The target is the bacterial regulator of nucleoside diphosphate kinase: MRSEQTLIVTEADLERLRQVVDHNGGGRTAEFAEMLDAELTRARVVASEEVPPDVVTMNSKVVFEDEQSGERREVTLVYPRDASSDDGRISVLAPIGSALIGLTVGQTITWPLPGGRSKRLRIVAVPYQPEASGHYNL

The starting design is a 68-residue minibinder: MSLEEKAEYYGAKAGEYKLLYEIHKSDLERRYGGKYSPELARELAEIKRQYEENKKRHKEYKKELEKQ

Co-folded model of the target and the binder:
Amino acid sequence: MRSEQTLIVTEADLERLRQVVDHNGGGRTAEFAEMLDAELTRARVVASEEVPPDVVTMNSKVVFEDEQSGERREVTLVYPRDASSDDGRISVLAPIGSALIGLTVGQTITWPLPGGRSKRLRIVAVPYQPEASGHYNL
Amino acid sequence: MSLEEKAEYYGAKAGEYKLLYEIHKSDLERRYGGKYSPELARELAEIKRQYEENKKRHKEYKKELEKQ
């Protein structure tokens, strides 16, 4: 029955993410802002104090696993100004970042490859979530 | 787009393609031992090309920002 993934976003993150969407709605970034907005529109919104600790929130560290190889990688989901390809800090404006926000451990994302194939990744842990540590203002 | 927005855009794209390249290359190496079809090789090469192009543009726009 339920094949679609449920997304959970905190009220605080939603407010800041909407500012990101608003500031990137023009020009070449409009497509990515629309993708992020679509994800936010379908999310269940909760208070920061009520978000489950295994949900990917902004500034969370996330471990995911490539379902085909079993390889795991850790990234940090960040706002655009904090992004760095050298440190594994992935912008929420990037398609992979917008697909990660609001997911819970056990859920998956599909990442398109050139030529129409795709790669499937599973969320296996959220080792650091600011809300679980009481850090609500990152 | 402003120079700041362009730098953020290309930086985000570069980060995504770098991650995709590392994951996909590792997957192919694990499954095929580095001997994969020309189609898979072209797929991986295209991911790398996209990473390098976006990284180059990111650096260019960051350099222009430093001039302002």

The binder's first helix lies along the site. Its early turns meet target R28, T29, F32 and P80, its middle covers a nonpolar patch including F64, I90, I96 and W111, and its far end reaches the charged D66, E71, R73 and K119. The second helix touches target L113, P114 and R117. All structures and binding outcomes here are computed, not measured. Each variant is built on the best design so far, the incumbent, and compared with it.

Applied to the starting binder, E16A+R31E is predicted to be detrimental to binding. Binder E16 rests against target A94 and P95 and hydrogen-bonds to W111 and the I96 backbone, bonds that an alanine side chain cannot make. R31E reverses a charge near target R117. The variant cannot be placed on the target with confidence, so its contacts offer no explanation.

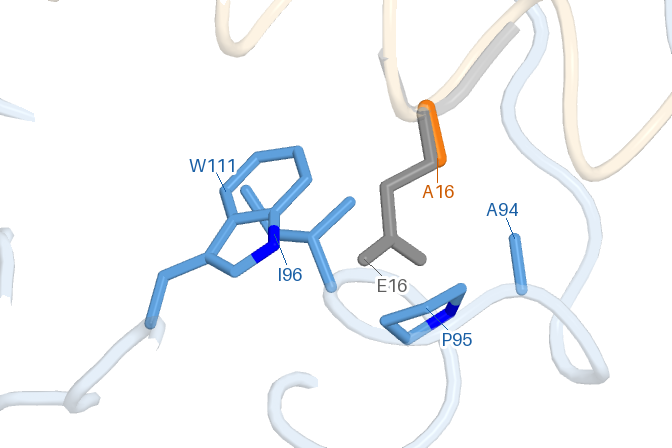
E16A beside target A94, P95, I96 and W111, with the old side chain gray, the new one orange and target residues blue. Only one of the repeated predictions is pictured each time, with dashes for its possible hydrogen bonds; only those that persist from model to model count as bonds in the text.

The E5Q+Y51F variant is predicted to be a stronger binder than the incumbent. Binder E5 only grazes target H23, whereas the neutral amide of Q5 hydrogen-bonds to its backbone. Position 51, on the second helix, makes no lasting target contact with either ring. The new bond is the likelier cause, though it is not isolated. Both substitutions are carried forward.

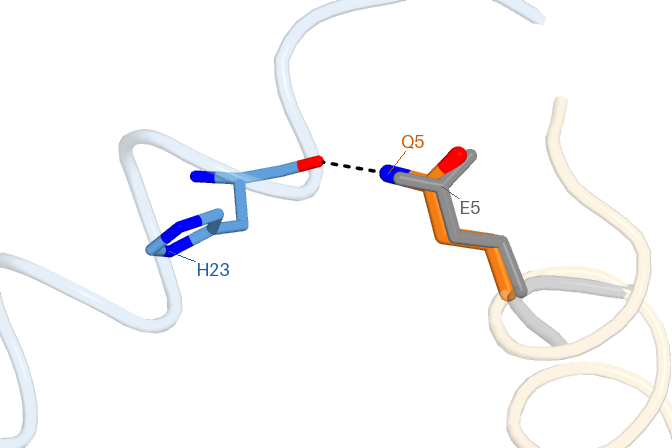
E5Q beside target H23.

E8R+I47L is likely, relative to the incumbent, to be highly detrimental to binding. Binder E8 lies against target P80, while R8 lies against R81, pairing two positive side chains. Binder E4 loses its salt bridge to R81, and Q5 its bond to H23. L47 touches target P114 just as isoleucine does, so suspicion falls mainly on the charge reversal.

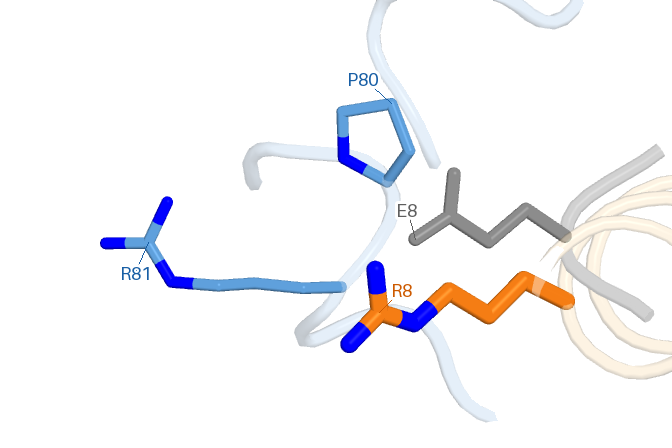
E8R with target P80 and R81.

The computed binding call for Y9K is a loss. The binder's tyrosine spans target R28, T29 and F32, but lysine reaches only T29, and neighboring binder Y10 loses its hydrogen bond to R28. A broad ring probably suits this surface better than a thin chain carrying the same charge as R28.

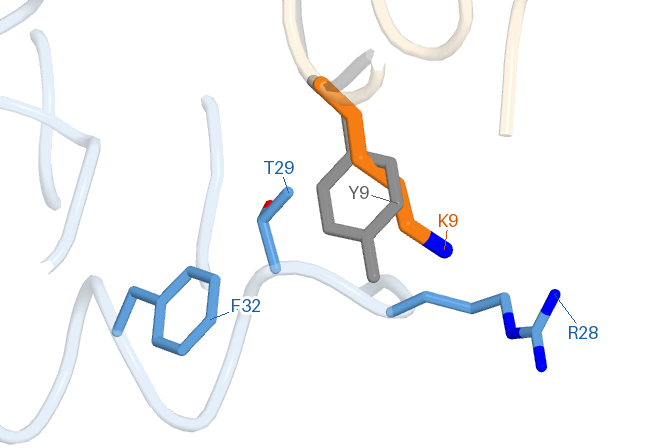
Y9K with target R28, T29 and F32.

Our model suggests that Y10E+E16T hinders recognition of the target. Binder E10 scarcely reaches target R28, to which tyrosine hydrogen-bonds. T16 still sits among target I90, A94, I96 and W111, but makes neither of glutamate's hydrogen bonds, perhaps because it is too short. Either substitution could be responsible.

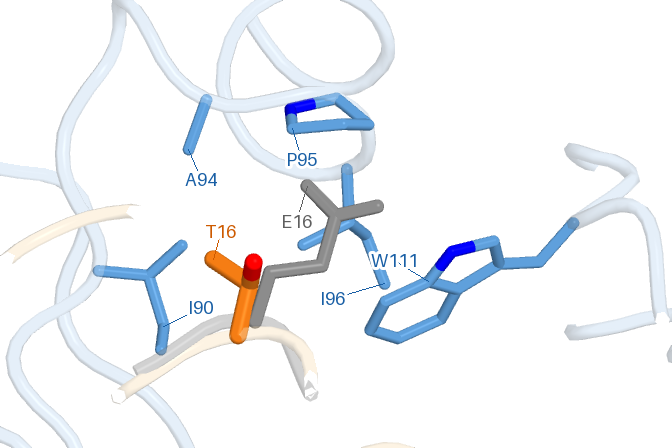
E16T with target I90, A94, P95, I96 and W111.

One would expect the L19M variant to bind much more weakly than the incumbent. Both side chains contact target F64, V75, I90 and W111, so the local contacts do not explain the drop. Elsewhere, binder A12 and E16 lose touch with target A94, and binder K18 no longer packs against S85. The longer methionine may shift how the helix sits.

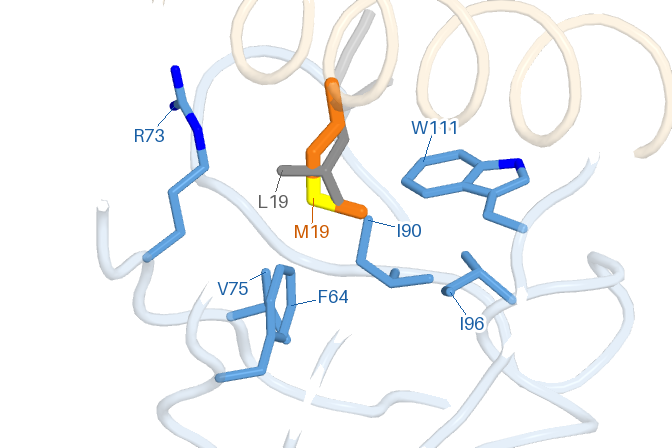
L19M among target F64, R73, V75, I90, I96 and W111.

A12F is predicted to be detrimental to binding. Binder A12 touches target A94, and phenylalanine extends this to F32, S91 and L93, but binder Q5 loses its bond to target H23. More contact need not mean a better fit: the ring may prop the helix away from its other partners.

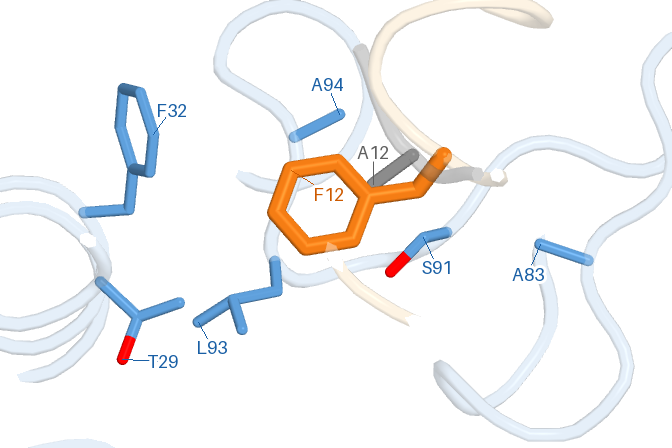
A12F with target T29, F32, A83, S91, L93 and A94.

The D27M+L40V variant is modelled as a far weaker binder than the incumbent. Binder D27 forms a salt bridge with target K119, although it also lies near the like-charged D66. Methionine merely rests against target Q68 and S69, and the hydrogen bond from binder H24 to K119 disappears too. L40V gives up only a glancing contact with target R117, so releasing K119 is the more plausible cost.

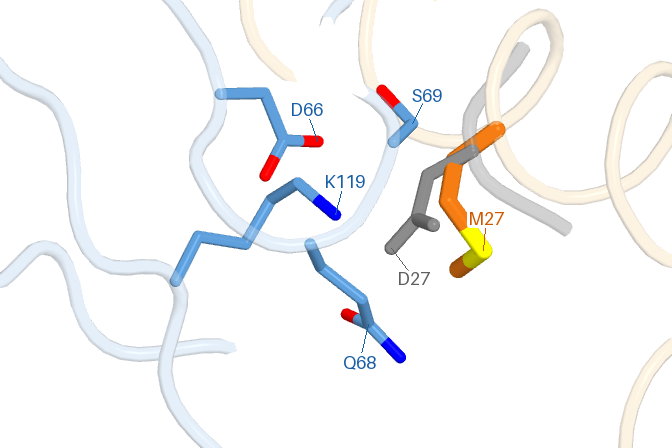
D27M with target D66, Q68, S69 and K119.

Q5E+Q50L is likely to be strongly detrimental to binding. The restored binder E5 contacts and hydrogen-bonds to target H23, but glutamine's bond to the backbone is gone. That fits the chemistry, since an amide can donate to a backbone carbonyl and a carboxylate cannot. Binder L50 just brushes target P114, where Q50 has no steady partner. These small changes do not fully explain so large a loss.

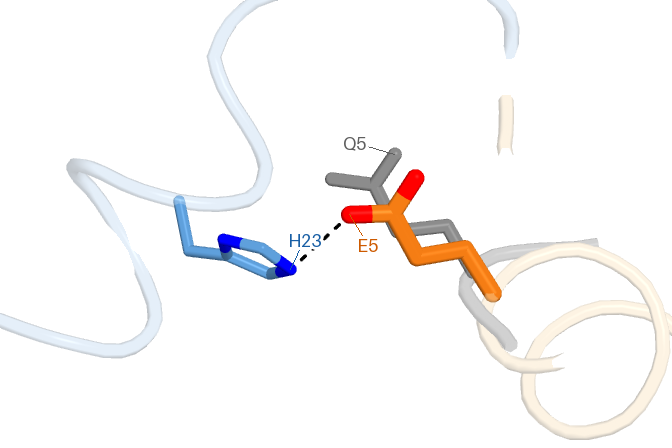
Q5E beside target H23.

The computed binding call for K6L+E16N is a gain. Binder K6 has no steady partner, whereas leucine lies against target R28 and removes a positive charge from its vicinity. N16 gives up the hydrogen bond to target W111 but keeps the one to the I96 backbone, along with contacts to A94, P95 and W111. A neutral amide may suit this largely nonpolar spot, though the credit cannot be divided. Both substitutions join the incumbent.

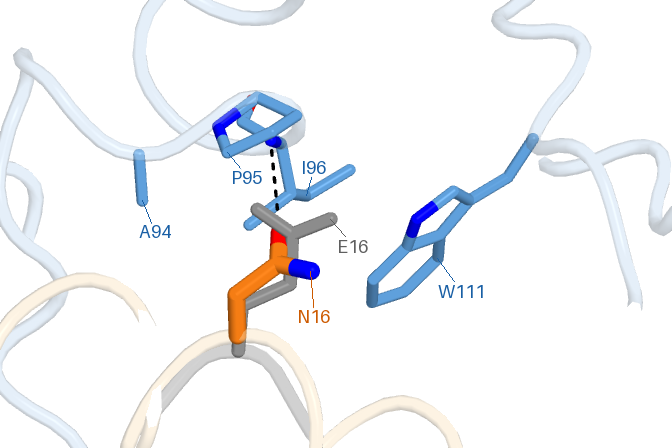
E16N with target A94, P95, I96 and W111.

Our model suggests that S26G+D27Q hinders recognition of the target. Glycine removes the hydrogen bond from binder S26 to target E71, and it also tends to destabilize helices. Q27 hydrogen-bonds to target Q68 and K119 but cannot form a salt bridge. Both replacements of binder D27 thus accompany predicted losses, though neither is tested alone.

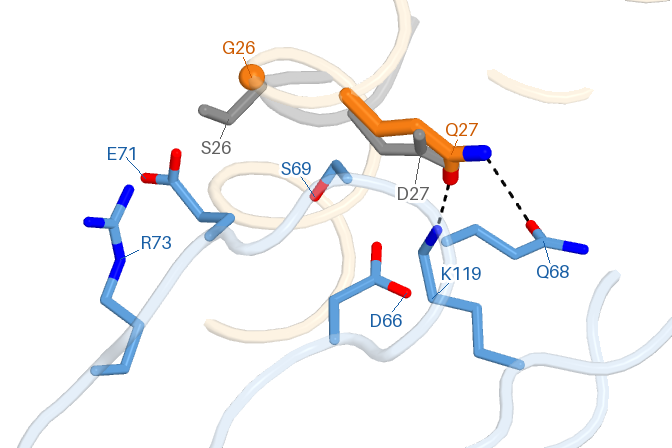
S26G+D27Q with target D66, Q68, S69, E71, R73 and K119.

One would expect the L19E+E46A variant to bind about as tightly as the incumbent. Binder E19 loses leucine's contacts with target F64 and I96, keeps V75, I90 and W111, and adds a salt bridge to R73. A46 gives up contact with target P114. The new charge pair may offset the lost packing, so position 19 need not be strictly hydrophobic. The incumbent stays.

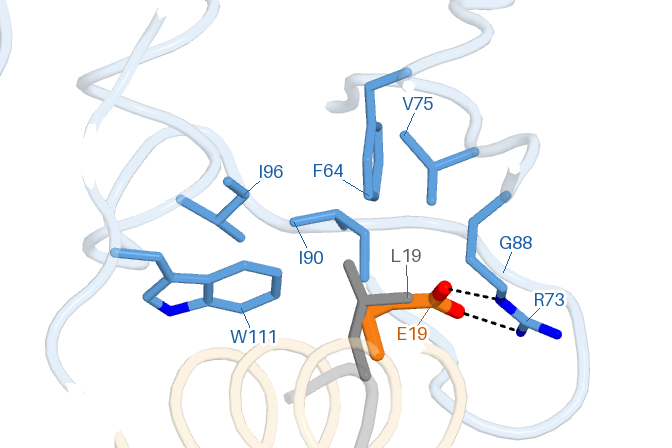
L19E among target F64, R73, V75, I90, I96 and W111.

Applied to the incumbent, L19N+E22V is predicted to be detrimental to binding. Binder N19 hydrogen-bonds to target R73 but retains only I90 and W111 from the nonpolar patch. V22 touches R73 without the salt bridge or backbone hydrogen bond seen with E22. Packing shrinks here with no new charge pair to compensate, which may explain the result.

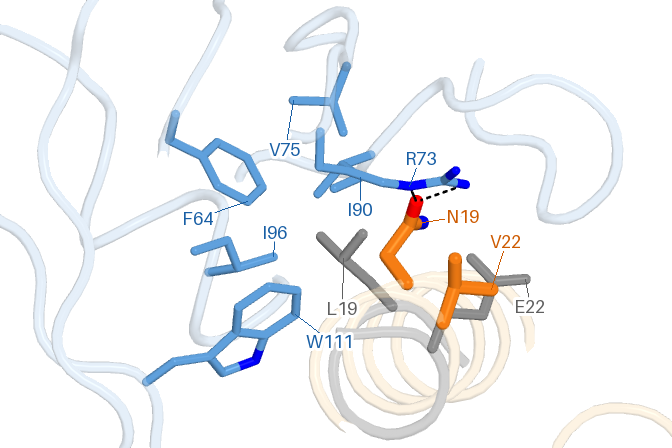
L19N+E22V with target F64, R73, V75, I90, I96 and W111.

The L6M variant is predicted to bind much as the incumbent does. Methionine lies against target R28 just as leucine does, suggesting that this spot accepts either nonpolar chain. Binder H24 regains a hydrogen bond to target K119 with no evident benefit. Leucine is retained.

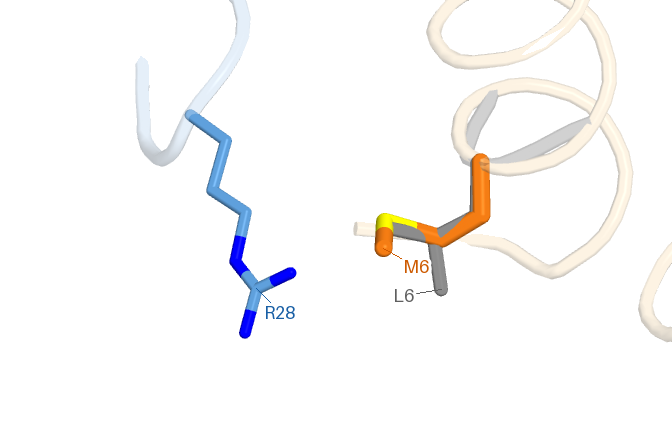
L6M beside target R28.

G15A is likely, relative to the incumbent, to be detrimental to binding. Binder G15 passes close to target S85 and I90 with hardly any contact. The added methyl group meets S85, while binder A12 loses contact with target A94. Alanine usually favors a helix, but here glycine probably permits a closer approach.

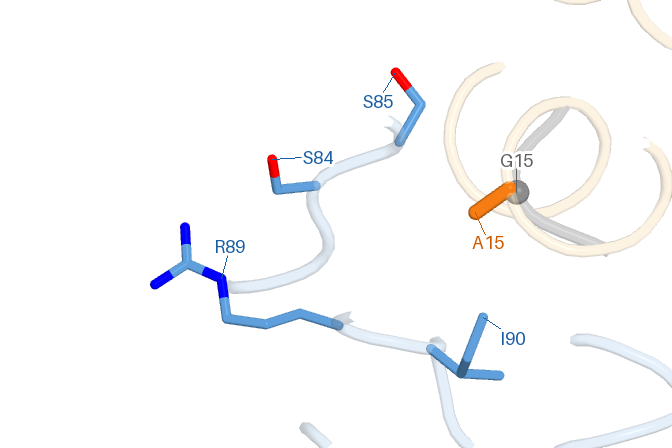
G15A with target S84, S85, R89 and I90.

The computed binding call for A12V+E43D is a loss. Binder V12 adds target F32 and L93 to its contact with A94, but binder M1 and L6 lose contacts with target G27, R28 and T29. As with phenylalanine, extra bulk may displace the start of the helix. The shorter D43 also forfeits glutamate's salt bridge to target R117 and its contact with L113, so both substitutions may contribute.

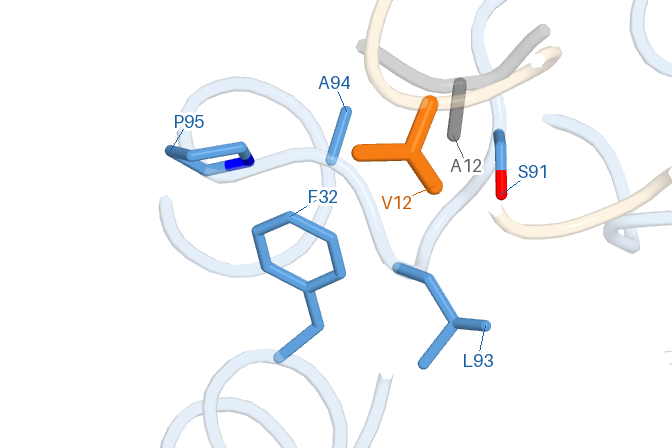
A12V with target F32, S91, L93, A94 and P95.

Our model suggests that H24F enhances recognition of the target. Binder H24 lies against target L113 and K119, whereas phenylalanine lies against L113 and P114, a nonpolar pair that plausibly prefers a nonpolar ring. Binder I23 gains contact with target W111, and binder R30 a salt bridge to D66, although binder L6 loses R28 and N16 loses W111. This single substitution is carried forward.

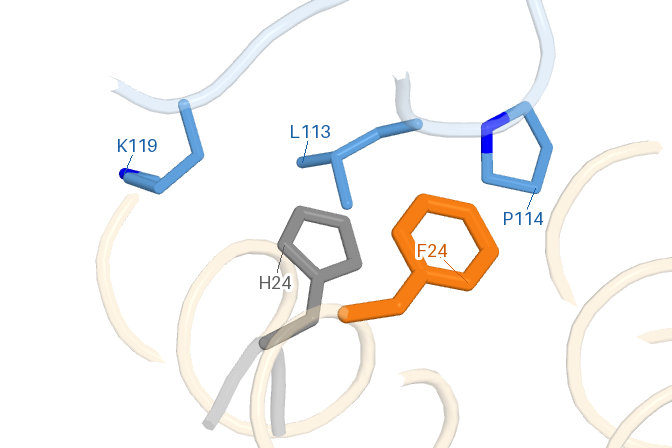
H24F with target L113, P114 and K119.

The best design overall carries E5Q+K6L+E16N+H24F+Y51F. Its interface is modelled with confidence, and it is predicted to bind far better than the starting design.

Its sequence is: MSLEQLAEYYGAKAGNYKLLYEIFKSDLERRYGGKYSPELARELAEIKRQFEENKKRHKEYKKELEKQ

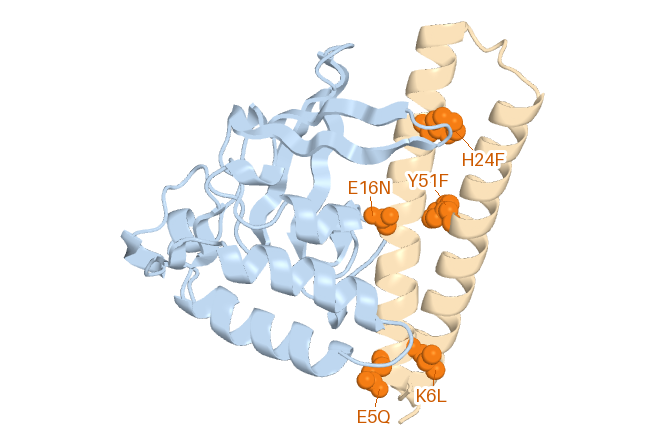
The final complex, with the target pale blue, the binder pale orange and the side chains that differ from the start as orange spheres.

The predictions favor a binder whose first helix carries most of the interface and sits close to the target. Single substitutions give the clearest guidance: phenylalanine at binder position 24 against target L113 and P114, tyrosine at 9 across R28, T29 and F32, and small residues at 12 and 15. At 19, beside target I96 and W111, leucine is much preferred to methionine, while a glutamate that reaches R73 appears tolerable.

Paired substitutions support the remaining preferences less firmly. The predictions favor amides at binder positions 5 and 16, bonding to the backbones of target H23 and I96, and leucine or methionine at 6. They also favor keeping binder Y10 and S26 for hydrogen bonds to target R28 and E71, and the acidic binder E22 and D27 opposite target R73 and K119. They disfavor a positive charge at binder position 8 or 9, near the target's arginines, shortening binder E43, and adding bulk where the helix approaches most closely, even when that bulk makes new contacts.